Designing a minibinder against GldD

The target is the gliding motility lipoprotein GldD from Cryomorphaceae.

Target sequence: MKHLSNYKTPFVFLCILFLYACGRETPVPKPVGYFRIDLPTPKYQHKSPDCPFEFDISEYSQLELIVDTAHPCWFNIAYPMINAKMYFTYKDVDGDLREFIEEAHGLAFEHQIKANKISTRKIENDSSKVYGLVYNLGGNVASPYQFYLTDSTNHFLRGSFYFNARPNPDSSKPALDYVRNDINRFIDSFVWK

Starting binder: SPARRQRKIEFAQDQIDFFRRALEEDDELDEDDDDNPYRLSPGRRKLFNEDIDWYERFIARHQ

Predicted starting complex, target first:
Amino acid sequence: MKHLSNYKTPFVFLCILFLYACGRETPVPKPVGYFRIDLPTPKYQHKSPDCPFEFDISEYSQLELIVDTAHPCWFNIAYPMINAKMYFTYKDVDGDLREFIEEAHGLAFEHQIKANKISTRKIENDSSKVYGLVYNLGGNVASPYQFYLTDSTNHFLRGSFYFNARPNPDSSKPALDYVRNDINRFIDSFVWK
Amino acid sequence: SPARRQRKIEFAQDQIDFFRRALEEDDELDEDDDDNPYRLSPGRRKLFNEDIDWYERFIARHQ
């Protein structure tokens, strides 16, 4: 029972064979990132859920309403074509919105301290009472687009865009440009109810 | 003020609930469907859990 050398010799050969097998890549018919993404001409559809807002989304996206009494009017916009999702949280705010926006901005910005670059764009539409900020997060970040919208009195909506997995670099820029246009359309069409 | 502190805690809790829901939705996906376009990668799941942890520590600091 002290002759463990014979046991180790076959085990070492097995490990070597696995290493040689790992050096040979076989095509996997399932991977999504190996084909060129051809994105369709943008088309938009109007959505008016039973919530204090309505807006336009891409016809190539899907509105996912979240049924949860603790979080009314939370939703997602799913992008199966580019393997991504935009997540939205909603809050009914009571009278102190300016202070809440400052707290939300400070909290979000502090959390994003590791982003390489942050550029912002202010949203200010006095006629529709749609106000907010769009964050464009540069570098190797998981959420390249974040934003919030408010009416300055009662409503706060925050959106965050994520790829579900790190995309191929050649695919990410066309997808990001496509999503940027969709976000602009969402904001430009946004109406409080 | 106490009201302002409570509002910060409430906002952080909403962020935790958001990320937990996103992870729960991913957990409910069919384990054998590797091609599901809604599935989160392990790296994305790790990032969401790090965000939850950050907000949990934020709440602990403000209680």

All structures and binding effects described here come from computation, and none has been measured.

Round 1. What happens when the binder takes Arg4Lys, Asp35Glu and Arg44Tyr together? Arg4, in its first helix, forms salt bridges with the target's Glu99 and Glu103, while the loop residue Asp35 grazes target Lys30. Arg44, in the second helix, rests on the target's Ala142 and Asn164 and hydrogen-bonds to the Phe163 backbone. Result: Predicted binding is reduced, and the variant cannot be placed reliably. The first two replacements preserve charge, which makes Arg44Tyr a suspect, though it is not tested alone.

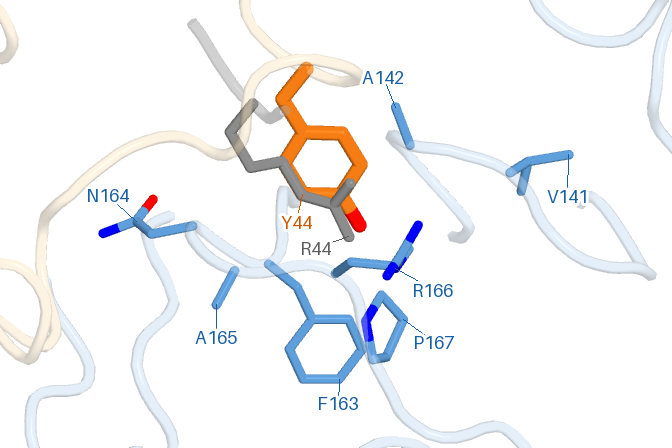
Arg44Tyr near target Ala142, Phe163 and Asn164, with the old side chain gray, the new one orange and target residues blue. Each close-up shows one of several predicted models, with close polar atoms joined by dashes; some don't hold up in repeat predictions, and the text doesn't count them.

Round 2. How does the binder fare with Leu40Lys and Arg44Val? Leu40, in the loop between its helices, lies against target Asn164, which Arg44 also touches. Result: The pair scores below the starting design, with no dependable binding mode. Valine cannot reproduce arginine's reach or hydrogen bonding, but the new charge at position 40 may also matter.

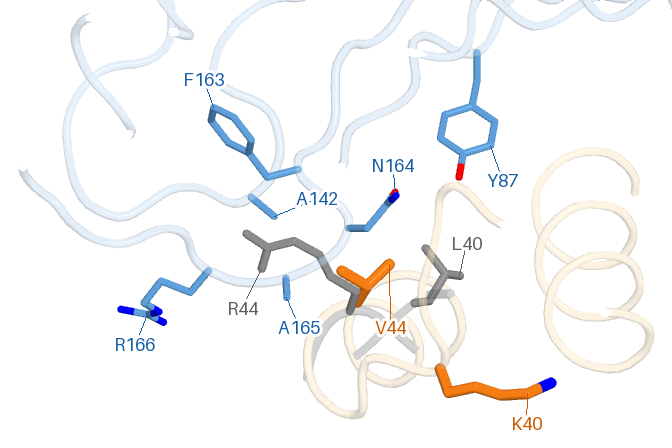
Arg44Val and Leu40Lys near target Ala142, Phe163 and Asn164, with the variant overlaid on the earlier pose.

Round 3. What about Lys8Leu, Arg44Gln and Trp54Glu? The binder's Lys8 pairs with target Glu103, Arg44 holds the Phe163 backbone, and Trp54 leans on target His111. Result: These replacements are expected to reduce affinity, and the complex is again uncertain. Glutamine can donate hydrogen bonds, but it is shorter than arginine and uncharged. With a salt-bridging lysine and an aromatic ring also gone, the cause cannot be singled out.

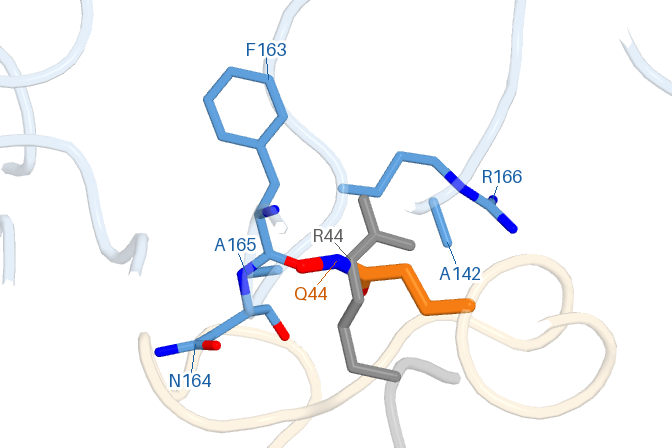
Arg44Gln beside target Ala142, Phe163, Asn164 and Arg166.

Round 4. How do Glu10Lys, Asn36His and Leu40Asn affect the binder? Glu10 only brushes target Lys91, Asn36 has no lasting partner, and Leu40 covers target Asn164. Result: Predicted binding is reduced, and no convincing pose emerges. A positive charge near Lys91 could be unfavorable, as could a more polar residue at position 40.

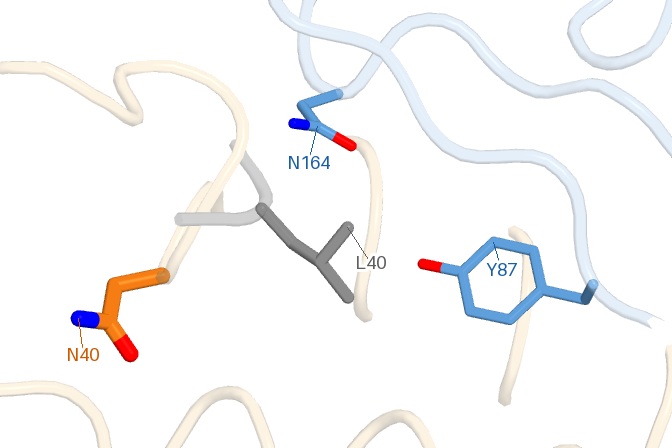
Leu40Asn near target Tyr87 and Asn164, with the variant overlaid on the earlier pose.

Round 5. What does Glu25Ile do on its own? The binder's Glu25 hydrogen-bonds to target Asn76 and forms a salt bridge with Lys85, but it also sits near the like-charged Glu64. Result: The variant scores below the starting design and has no well-defined placement. Isoleucine can make neither polar interaction, so those bonds seem to be worth more than relief from the repulsion.

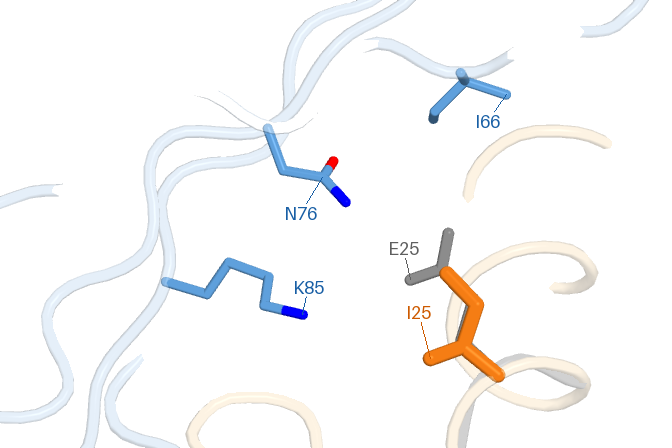
Glu25Ile near target Ile66, Asn76 and Lys85, with the variant overlaid on the earlier pose.

Round 6. Where do Phe11Met and Tyr38Asn take the design? In the binder's first helix, Phe11 sits against the target's Phe100, Ala104 and Leu107. In its loop, Tyr38 hydrogen-bonds to target Gln62 and lies on Ala78 and Pro80. Result: Predicted binding is greatly improved, and this variant becomes the current lead. Met11 keeps Phe100 and Ala104, while Asn38 only skims the target's Glu64, Ala78, Lys85 and Asn164. Flexible methionine may fit the hydrophobic patch more easily, or a smaller loop residue may let the binder settle. The contacts themselves do not explain the gain.

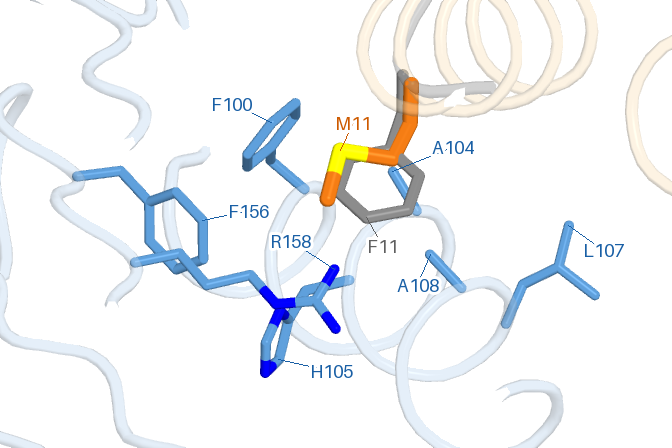
Phe11Met beside target Phe100, Ala104 and Leu107.

Round 7. What follows from Arg4Pro and Asn38Gly? The binder's Arg4 pairs with target Glu99 and Glu103, whereas Asn38 makes only glancing contacts. Result: The variant scores far below the current lead, with no trustworthy pose. Proline offers the acidic patch no charge and can disturb a helix, and glycine may loosen the loop.

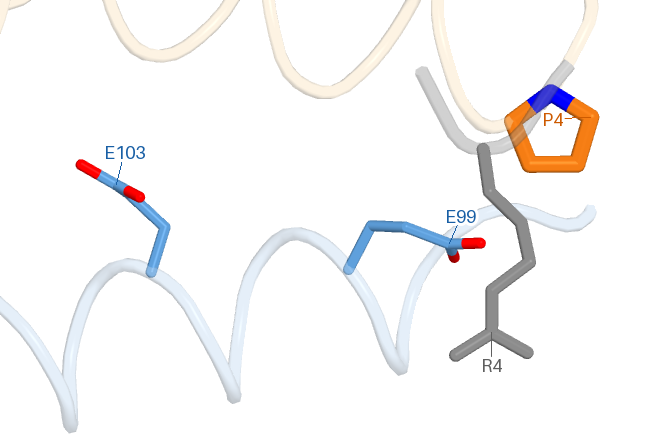
Arg4Pro beside target Glu99 and Glu103.

Round 8. What is the effect of Leu47Glu alone? In the current lead, this second-helix leucine hardly reaches target Ala142. Result: The replacement is expected to enhance affinity and is carried forward. Glu47 forms a salt bridge with target Arg166. The binder's Arg44 also shifts, leaving Asn164 to lie on target Tyr162 and hydrogen-bond to the Ala142 backbone. That puts it near Arg166, so the glutamate probably helps by offsetting neighboring positive charges where leucine contributed little.

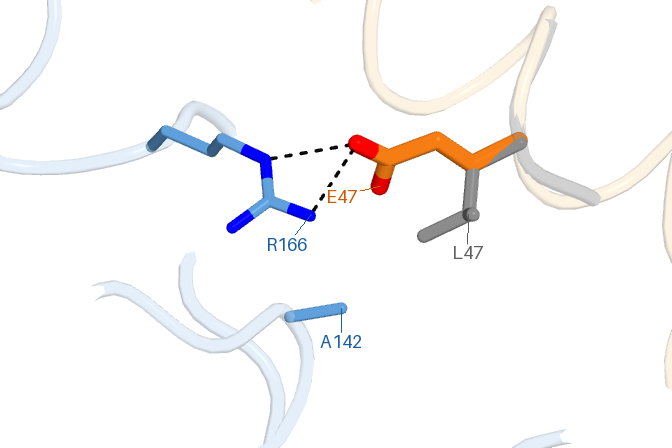
Leu47Glu beside target Ala142 and Arg166.

Round 9. How does the binder respond to Gln15Trp, Arg21Leu and Ser41Leu? Gln15 hydrogen-bonds to target Arg158, and Arg21 lies on target Ile66 while pairing with Asp68. Ser41 touches target Ala165 and bonds to the Asn164 backbone through both its side chain and its own backbone. Result: Predicted binding is sharply reduced, and the binder finds no clear position. Each replacement puts a hydrophobic group where a polar one had a partner, and the added bulk at 15 or 41 may also crowd the interface.

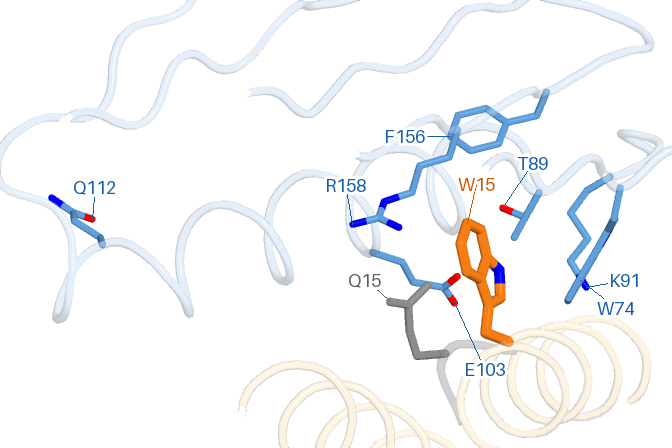
Gln15Trp among target Trp74, Gln112, Phe156 and Arg158.

Round 10. What comes of Glu25Trp with Trp54Thr? The binder's Glu25 engages target Asn76 and Lys85, and Trp54 covers target Leu107 and His111. Result: The pair scores far below the current lead. Trp25 reaches the target's Glu64 and Ile66 but gives up the polar bonds, as isoleucine would in round 5. Thr54 makes no lasting contact, and the binder's Phe19 comes away from target Gln112. Losses at both replaced sites probably outweigh the new packing.

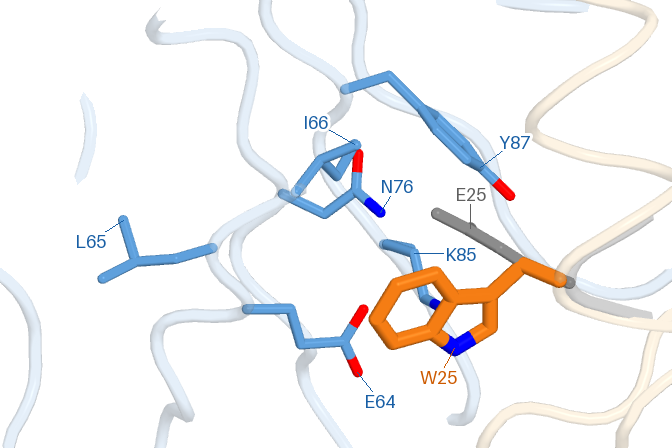
Glu25Trp beside target Glu64, Ile66, Asn76 and Lys85.

Round 11. What difference does the hydroxyl of Phe48Tyr make? Phe48, in the binder's second helix, rests against target Tyr162. Result: This single replacement is expected to reduce affinity greatly, and the pose becomes unreliable. A hydroxyl needs room and is costly to bury, so this aromatic site may prefer a wholly nonpolar ring.

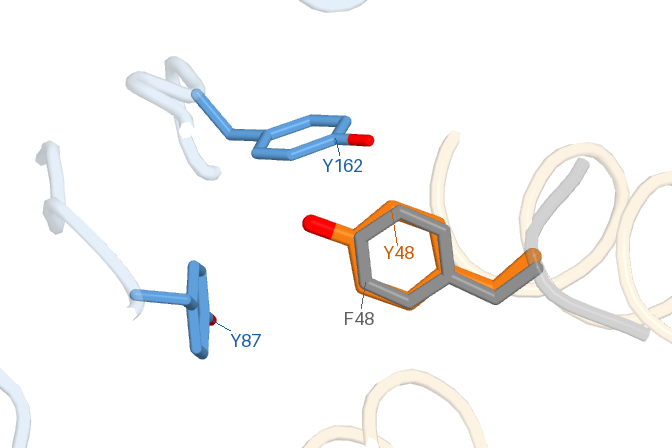
Phe48Tyr beside target Tyr87 and Tyr162.

Round 12. What do Ala22Lys, Phe48Met and Asp51Pro do together? The binder's Ala22 sits against target Tyr87, Phe48 meets target Tyr162, and Asp51 hydrogen-bonds to target His111. Result: Predicted binding is much reduced, and the binder docks differently. Met48 still touches Tyr162, but Lys22 now bonds to the backbone of target Phe163 and Asn164, and Pro51 lies on target Trp74 and Tyr87. Lysine may be too long for alanine's place, and proline may distort the second helix.

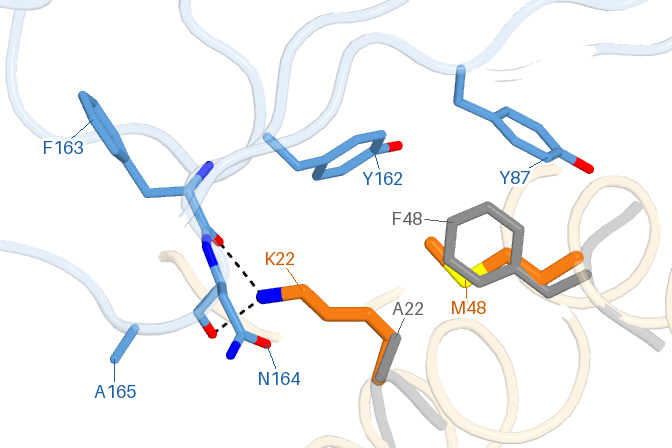
Ala22Lys and Phe48Met near target Tyr87, Tyr162, Phe163 and Asn164, with the old binder overlaid on the new pose.

Round 13. What if Asp51Trp and Trp54Asp exchange two side chains in the binder's second helix? Asp51 hydrogen-bonds to target His111, while Trp54 spans His111 and Leu107. Result: The exchange scores below the current lead. Trp51 touches the target's His111, Ala142 and Tyr162, but the hydrogen bond is gone, and Asp54 reaches only His111. The binder's Arg44 returns to Asn164 at the expense of its Tyr162 contact and Ala142 bond, and its Arg7 loses a salt bridge to target Glu103. The large ring may be displacing Arg44.

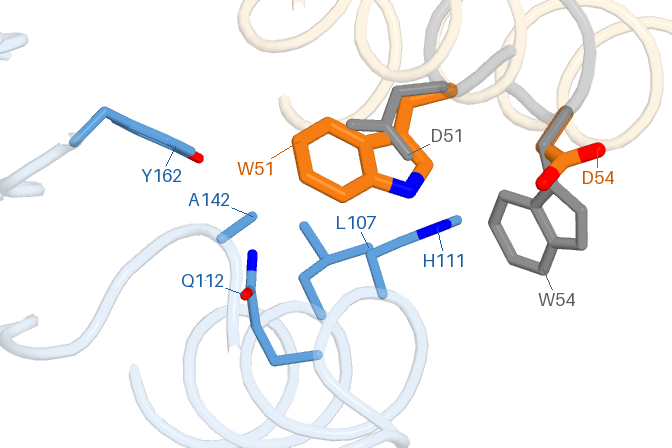
Asp51Trp and Trp54Asp near target Leu107, His111, Ala142 and Tyr162.

Round 14. How do Lys8Glu, Leu40Met and Asp51Phe play out? The binder's Lys8 now lightly touches target Glu103 and Leu107, Leu40 lies on target Asn164, and Asp51 bonds to target His111. Result: Predicted binding is greatly reduced, with the binder in another orientation. Glu8 and Met40 have no steady partners, and Phe51 settles on the target's Trp74, Tyr87 and Thr89. Repulsion from Glu103 and loss of the His111 bond could both disfavor the earlier arrangement.

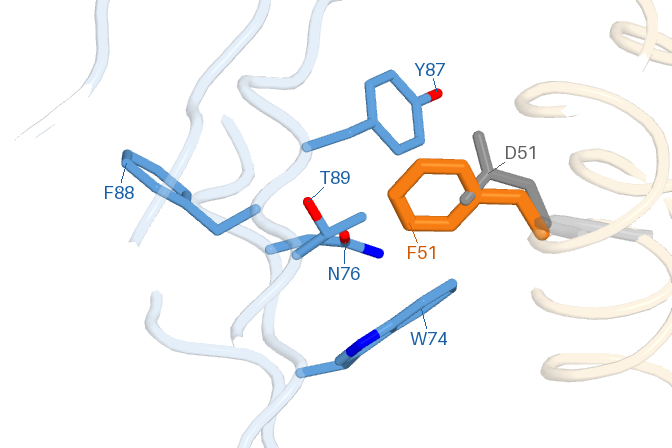
Asp51Phe near target Trp74, Tyr87 and Thr89, with the old binder overlaid on the new pose.

Round 15. What happens with Gln15Glu, Phe18Met and Arg21Ile, all in the binder's first helix? Gln15 bonds to target Arg158, Phe18 lies on target Trp74, Tyr87 and Thr89, and Arg21 contacts target Ile66 and Asp68. Result: Predicted binding is improved, and all three replacements enter the current lead. Glu15 forms a salt bridge with Arg158 and a hydrogen bond to target Gln112. Met18 keeps Tyr87 and Thr89, while Ile21 trades the Asp68 salt bridge for packing across the target's Ile66, His71 and Trp74. The binder's Asp14 now meets Trp74 and its Phe48 meets Tyr87, although Arg7 loses its bridge to Glu103 and Arg44 its bond to Ala142. Better charge pairing and closer packing are both plausible causes, and no replacement can take sole credit.

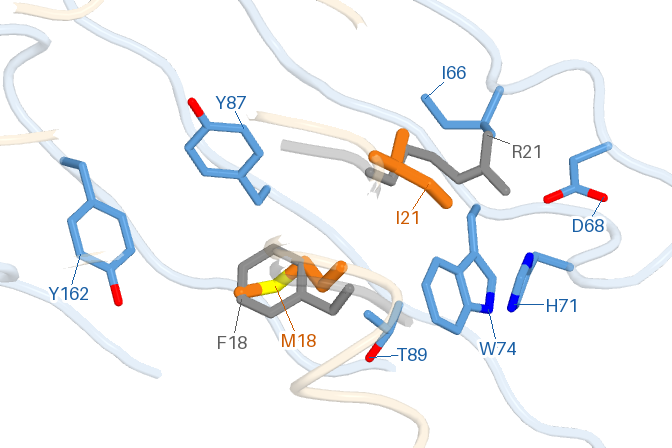
Phe18Met and Arg21Ile among target Ile66, Asp68, His71, Trp74, Tyr87 and Thr89.

Round 16. How does the binder fare with Ala12Ile, Asp14Gly and Phe48Tyr? Ala12 grazes target Leu107, Asp14 touches target Trp74 and pairs with Lys91, and Phe48 lies against target Tyr87 and Tyr162. Result: The combination scores below the current lead. Tyr48 keeps both neighbors and hydrogen-bonds to Tyr87, but Ile12 finds no stable contact and Gly14 loses the salt bridge. The binder's Met11 gains target Phe156, while Arg44 slips off Ala142 and Tyr162 and Trp54 leaves Leu107. The missing charge, glycine's weak helix preference and the hydroxyl disfavored in round 11 may all contribute.

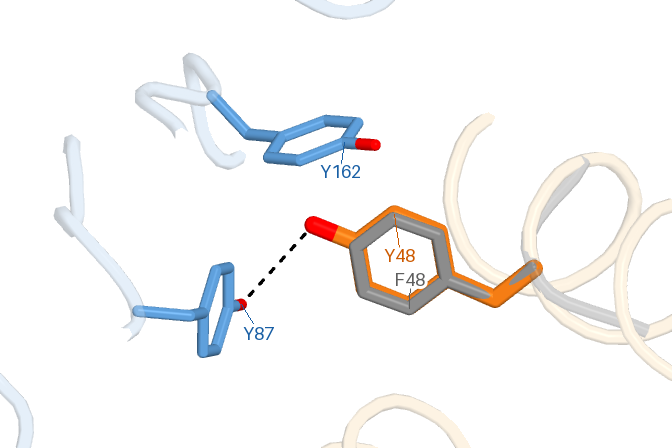
Phe48Tyr beside target Tyr87 and Tyr162.

The best design overall is the one from round 15, carrying Phe11Met, Gln15Glu, Phe18Met, Arg21Ile, Tyr38Asn and Leu47Glu. It scores far above the starting binder, and its interface is predicted with confidence.

Final binder: SPARRQRKIEMAQDEIDMFRIALEEDDELDEDDDDNPNRLSPGRRKEFNEDIDWYERFIARHQ

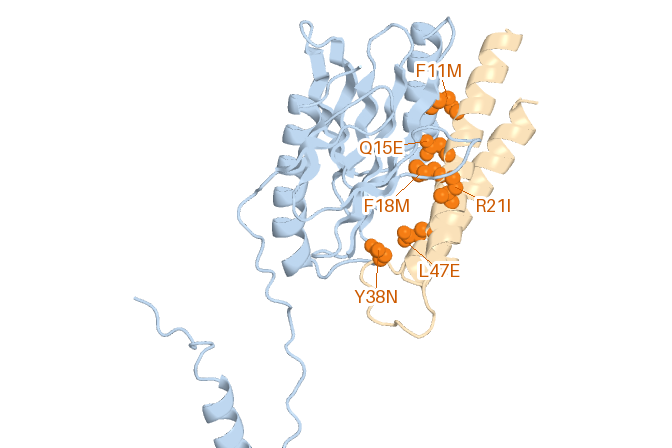
The whole final complex, with the target pale blue, the binder pale orange and side chains that differ from the start shown as orange spheres.

What does GldD want from a binder? The predictions favor a hydrophobic center: methionine at binder position 11 against target Phe100 and Ala104, and Met18, Ile21, Ala22 and Phe48 across the surface formed by target Ile66, Trp74, Tyr87, Thr89 and Tyr162. The binder's aromatic Trp54, Tyr55 and Phe58 cover target Leu107.

Around that center, they favor matched charges and hydrogen bonds. The binder's Arg4, Arg7 and Lys8 face target Glu99 and Glu103, while acidic residues at 14, 15, 25 and 51 meet target Lys91, Arg158, Asn76 and His111 respectively. Binder Ser41 and Arg44 hold the target backbone at Asn164 and Phe163. Glutamate at 47 is favored on its own, although its bridge to Arg166 is not among the final model's contacts.

The clearest things to avoid are isoleucine at 25 and tyrosine at 48, each of which reduces predicted binding alone. Replacing Arg4, Leu40, Arg44, Asp51 or Trp54 is also disfavored in every variant tried, but always alongside other replacements, so those warnings are less certain.